Biochemist: A methionine, with a proline and a pair of arginines nearby on the same helix, marks this site on an O-methyltransferase from Paenibacillaceae.

The target sequence is MSVNQVPLARQVDVALEKLSGELRGLTAGTIVLQIRDDAVGRFGIRHLPVDCGTSGQGANGMSVPQVMLLRRLAVEALRHKSGWTHGEISYDFVVKQDKVYLSVQFESNYNMANLMFRFSPKRQDRKEASSE

The starting minibinder, 81 residues long, is SNEEEDKRGFQEWYQKWMREFLEEMRIEKEKAKKGIDVERAKKNFNAAAQLFRETVAEARRDDLYDEKSEELRQEYLKVIQ

Here is the predicted structure of the unmutated complex.
């Protein structure tokens, strides 16, 4: 009955806060948030490729203030999102000379099967009658 | 009205970030006082202080700086000392 009314912006902030420890070990990568019904679902970090032939030590990670800045920029970037409710938000980040650079990419997704259910209400009743 | 509720929401957003940067400043100041990673603590303190000031400037540009924002700025001034 009561749906969690937490705004998308707050959910994105919570997700990024959960990732903060991992982000402290990184200076570049992509943060990916799956959006389902205008809410954050699965989320995580797409790490940069690792050269399997061996590589030296990477750079130190982001500072706490740099991660906090990234979180703020990521939430503020939602002002660029249109009205789609299902899809993906991707944040490409990189730190250069102690500055955080962030870009956002939006992907809207649509599911033909959901459109079929909206046009055929009795299909839902048929599924329940036939199996469950 | 809805416009006033939206304005309050944005004001609270800026206040939230002012608080978070201020708390980070306090943490780093305490680390420096305890001699824990002093040079990094000083760098992080200064970075958080800069971000606090930038947040204040953005709130002012957007006409979203309110009494609570001013209270937070007064706290900032105490921490900066």
């Amino acid at each position: 009955m009561s749906v969690n009314q937490v705004p998308l912006a707050r959910q994105v902030d919570v997700a990024l806060e959960k990732l903060s420890g991992e982000l402290r070990g990184l200076t570049a990568g992509t943060i990916v948030l799956q959006i389902r019904d205008d809410a954050v679902g699965r989320f995580g970090i797409r790490h940069l490729p690792v050269d399997c032939g061996t590589s030296g030590q990477g750079a130190n990670g982001m500072s706490v203030p740099q991660v906090m800045l990234l979180r703020r920029l990521a939430v503020e970037a939602l002002r660029h999102k249109s009205g789609w409710t299902h899809g993906e938000i991707s944040y490409d980040f990189v730190v250069k000379q102690d500055k955080v650079y962030l870009s956002v990419q939006f992907e809207s997704n649509y599911n033909m099967a959901n459109l079929m259910f909206r046009f055929s209400p009795k299909r839902q009743d048929r599924k329940e009658a036939s199996s469950e | 009205s809805n416009e006033e509720e939206d304005k309050r929401g944005f004001q609270e957003w800026y206040q939230k970030w002012m608080r978070e940067f201020l708390e980070e400043m306090r943490i780093e100041k305490e680390k420096a006082k305890k001699g824990i990673d002093v040079e990094r603590a000083k760098k992080n303190f200064n970075a958080a202080a800069q971000l606090f000031r930038e947040t204040v400037a953005e709130a002012r540009r957007d006409d979203l700086y309110d009494e609570k924002s001013e209270e937070l700025r007064q706290e900032y001034l105490k921490v900066i000392q």

Structural biologist: Every structure and outcome here comes from a prediction, and none from a measurement. Each trial is compared with the reference, the best design so far.

Biochemist: What does W17L/E24W do to the binder's first helix?

Structural biologist: W17 lies against target M68, R71 and R72, and E24 against V64 and M68. The pair ranks far worse than the start. The binder cannot be placed reliably, and this trial cannot separate the mutations' effects.

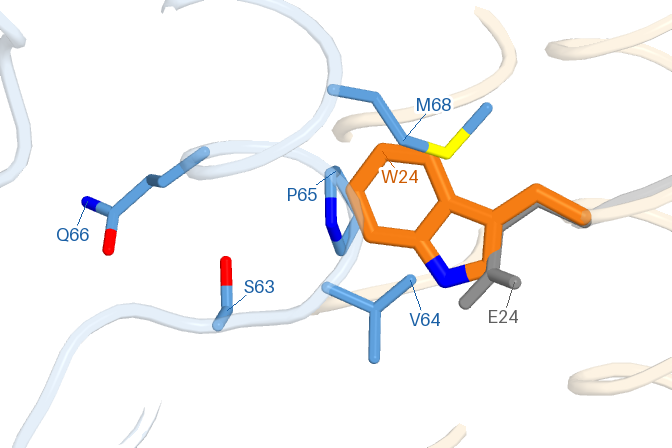
E24W, laid onto the earlier pose near target V64, P65 and M68, with the old side chain gray, the new one orange and target residues blue. Throughout, dashed lines are the polar contacts of just the one model drawn; some don't hold up in repeat predictions, and the text doesn't count them.

Biochemist: And W17D alone?

Structural biologist: It removes that same ring from target M68, R71 and R72, and is predicted to be strongly deleterious. No dependable pose emerges. A carboxylate could complement arginines, but probably cannot replace a broad aromatic surface.

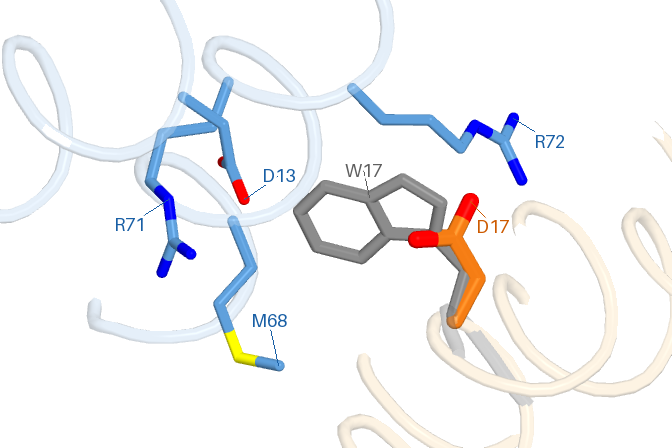
W17D, laid onto the earlier pose near target D13, M68, R71 and R72.

Biochemist: What about K16R, next door?

Structural biologist: K16 forms a salt bridge with target D13, close to the positive R71. The variant is a poorer predicted binder. Its placement is uncertain, though the bulkier charged group may fit less easily beside R71.

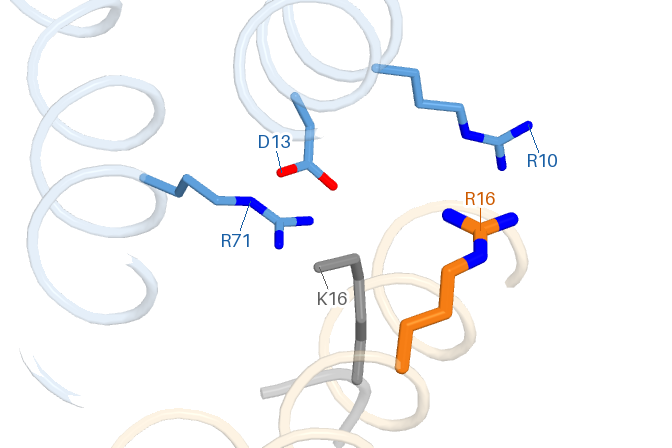
K16R with target R10, D13 and R71.

Biochemist: How does F10W fare?

Structural biologist: F10, earlier in the first helix, has no persistent target contact. The modelled interface improves greatly, making this the reference. W10 reaches target V75 and R79, suggesting that the larger ring spans a gap phenylalanine leaves open.

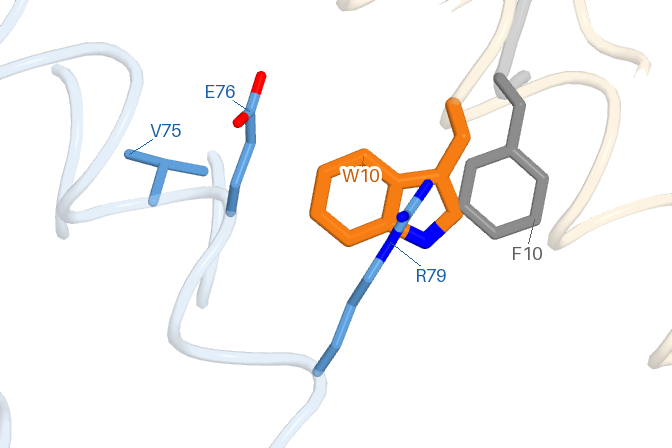
F10W with target V75, E76 and R79.

Biochemist: What happens with D6E?

Structural biologist: D6, near the binder's amino terminus, has no regular partner on the target. The mutation ranks better and is kept. E6 finds no partner either, and W10 loses its V75 contact, so the contacts don't explain the gain. Glutamate's greater helix propensity might contribute.

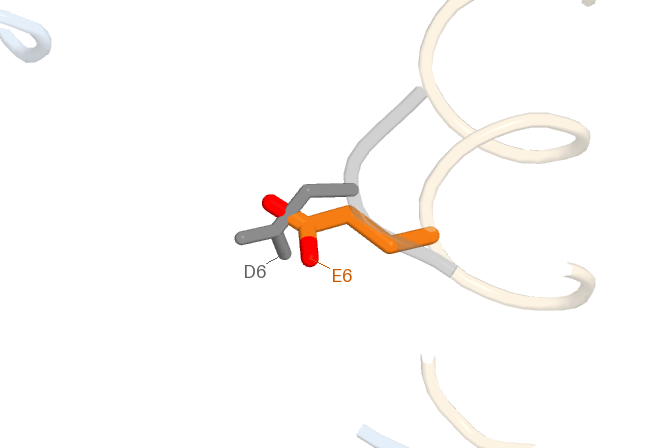
D6E, with no target residue close enough to draw.

Biochemist: And E24W by itself?

Structural biologist: E24 rests on target V64 and M68. With tryptophan there, the design is expected to be a much weaker binder. It has no reliable pose, perhaps because the double ring is too bulky here. This mutation could therefore account for the earlier paired result, leaving the effect of W17L unknown.

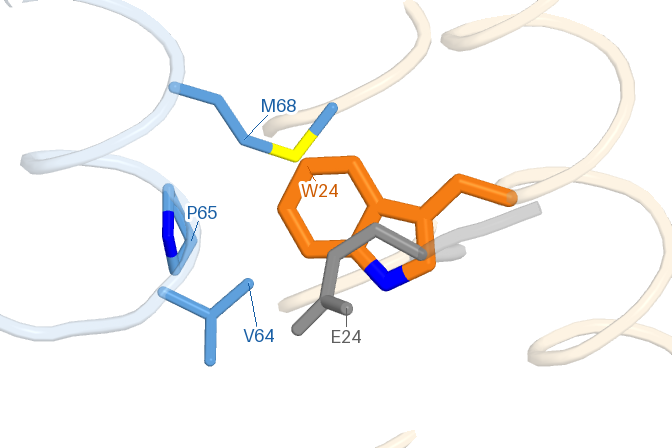
E24W with target V64, P65 and M68.

Biochemist: What does Y14Q/A47W do?

Structural biologist: Y14, on the first helix, grazes target E76 and R79, while A47, on the second, sits against P65. The modelled interface deteriorates sharply. Q14 makes no lasting contact, W47 touches target P65, Q66 and D98, and binder W13 loses contact with R72. Either crowding near the proline or losing the tyrosine could be responsible.

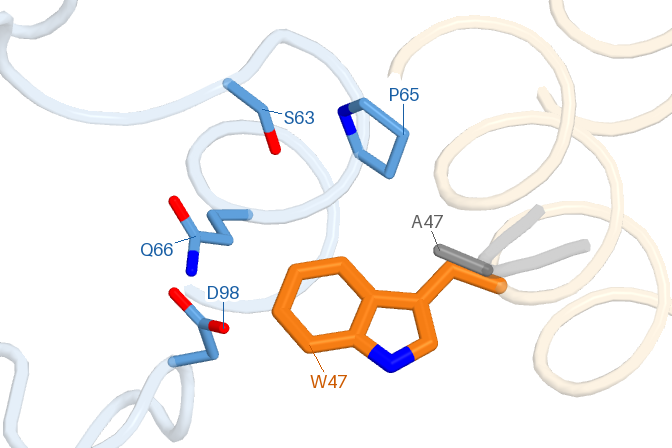
A47W with target S63, P65, Q66 and D98.

Biochemist: How about D62G in the second helix?

Structural biologist: D62 forms a salt bridge with target R79. Replacing it is predicted to be neutral, so the reference stands. Glycine loses that bridge, but binder W10 gains packing against R79 and W13 a hydrogen bond to target E76, which may compensate.

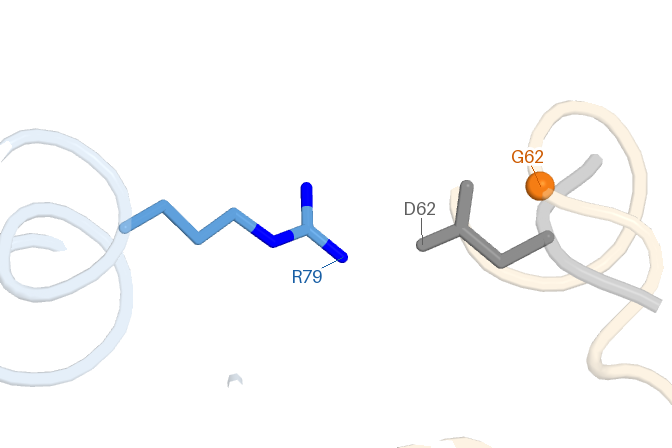
D62G with target R79.

Biochemist: And T55W, on the same helix?

Structural biologist: T55 hydrogen-bonds to target R72. This variant ranks far worse, and no trustworthy pose results. Tryptophan removes the hydroxyl and probably crowds the arginine.

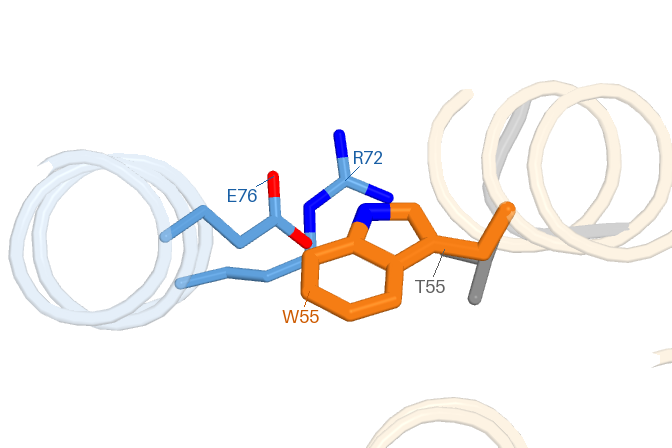
T55W, laid onto the earlier pose near target R72 and E76.

Biochemist: What follows from E58I, a turn along?

Structural biologist: E58 pairs with target R72 but also sits near the negative E76. The mutation is predicted to be beneficial and joins the reference. I58 only brushes those residues. Binder W10 gains contacts with V75 and R79, W13 trades R72 for A9, and W17 loses M68. Relieving charge repulsion plausibly outweighs losing the salt bridge.

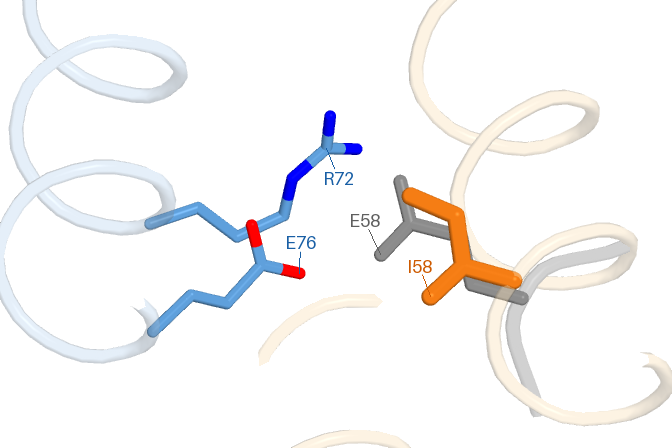
E58I with target R72 and E76.

Biochemist: What does E24Y do?

Structural biologist: It replaces the glutamate lying against target V64 and M68. The ranking hardly moves, and E24 stays. Y24 keeps those contacts and adds P65, while binder Y14 and D62 gain contacts with R79, and F21 with R72. A single ring apparently fits where tryptophan's does not, without any clear advantage.

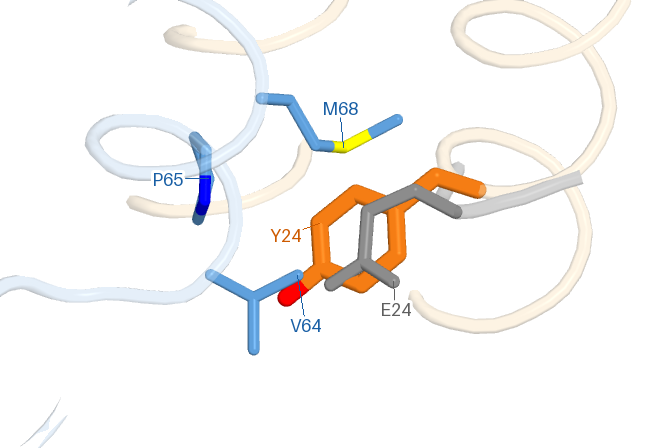
E24Y with target V64, P65 and M68.

Biochemist: And W13I/F21Y, both in the first helix?

Structural biologist: In the reference, W13 touches target A9, R10, D13 and V75, and F21 touches M68. The variant is a better predicted binder, so both mutations carry forward. I13 retains A9 and R10, and Y21 retains M68. Binder W10 gains Q5 and A9, and E12 forms a salt bridge with R10, while W10 and D62 lose R79. A smaller residue at 13 may let the helix settle differently, but neither mutation is tested alone.

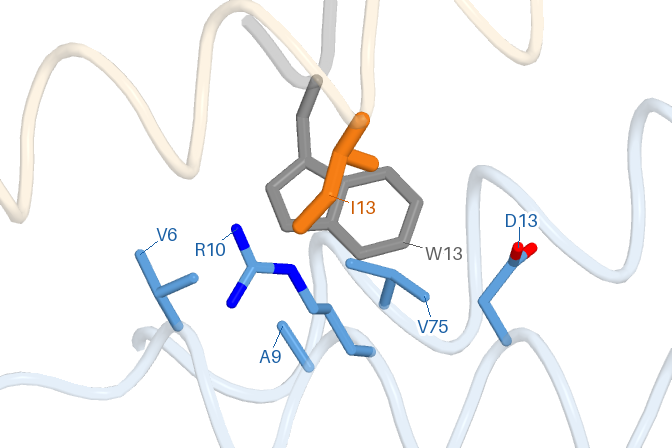
W13I with target A9, R10, D13 and V75.

Biochemist: How does W17F compare?

Structural biologist: W17 now hydrogen-bonds to target D13 and lies against R72 and V75. The change is predicted to be neutral and is not kept. F17 preserves the packing without the hydrogen bond, and binder E20 comes near the like-charged D13. Considering W17D too, I infer that aromatic packing matters more than that bond.

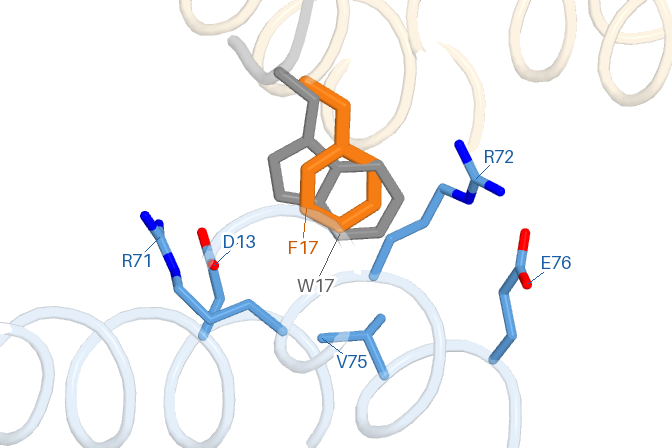
W17F with target D13, R72 and V75.

Biochemist: What about E6H?

Structural biologist: E6 by now touches target N4. Histidine ranks about the same, so glutamate remains. H6 contacts both V3 and N4, while binder W10 loses Q5, possibly an even trade at the edge of the site.

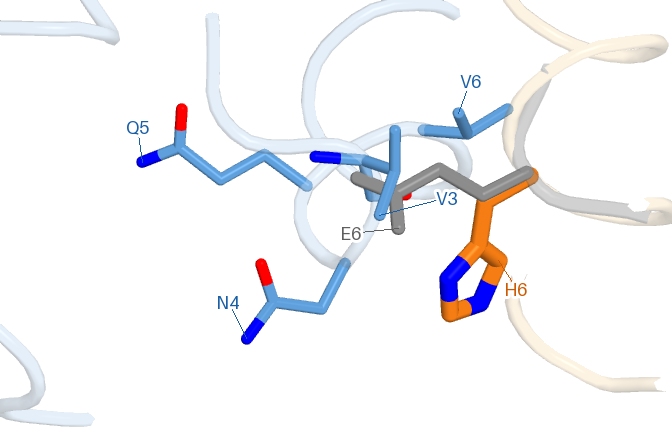
E6H with target V3, N4, Q5 and V6.

Biochemist: And N44Q in the second helix?

Structural biologist: N44 leans on target P65. The modelled interface neither improves nor deteriorates, and the reference holds. The longer amide also reaches S63, a contact that seems to add little.

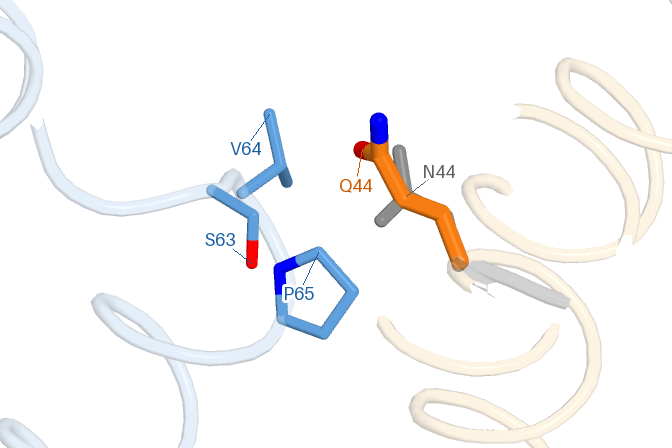
N44Q with target S63, V64 and P65.

Biochemist: What does T55Q do?

Structural biologist: T55 still hydrogen-bonds to target R72. The variant is expected to bind about as well and is not adopted. Q55 keeps the bond, binder Y21 gains one to R72, and E24 reaches P65. Set beside T55W, this suggests the position suits a modestly sized polar partner for the arginine.

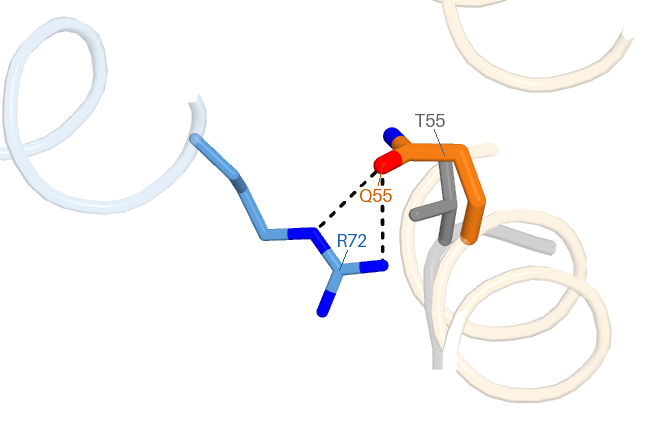
T55Q with target R72.

Biochemist: Which design ranks best overall?

Structural biologist: The one carrying D6E/F10W/W13I/F21Y/E58I. It ranks far better than the start, and its interface is predicted with confidence.

Its sequence is SNEEEEKRGWQEIYQKWMREYLEEMRIEKEKAKKGIDVERAKKNFNAAAQLFRETVAIARRDDLYDEKSEELRQEYLKVIQ

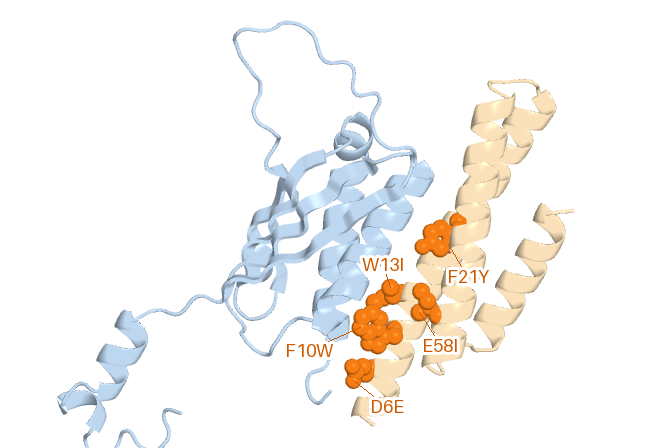
The whole final complex, with the target pale blue, the binder pale orange and side chains that differ from the start as orange spheres.

Biochemist: So what does this target want from a binder?

Structural biologist: The predictions favor a nonpolar, largely aromatic face on the first helix. Tryptophan at 10 covers target Q5, V6, A9 and V75, and tryptophan or phenylalanine at 17 meets R72 and V75. I13 against target A9 and R10, and Y21 against M68, are supported only as a pair.

On the second helix, N44, A47 and L51 gather around target P65. The predictions favor a hydrogen-bonding threonine or glutamine at 55 for R72, and isoleucine over glutamate at 58, near E76. Salt bridges border the modelled interface: binder E12 to target R10, K16 to D13 and E17, E20 to R71, K43 to D98, and E54 to R72.

They disfavor aspartate at 17, arginine at 16, tryptophan at 24 or 55, and the combination Y14Q/A47W. Extra contacts from 6, 24 or 44 bring no clear predicted gain, so touching more of the target is not enough.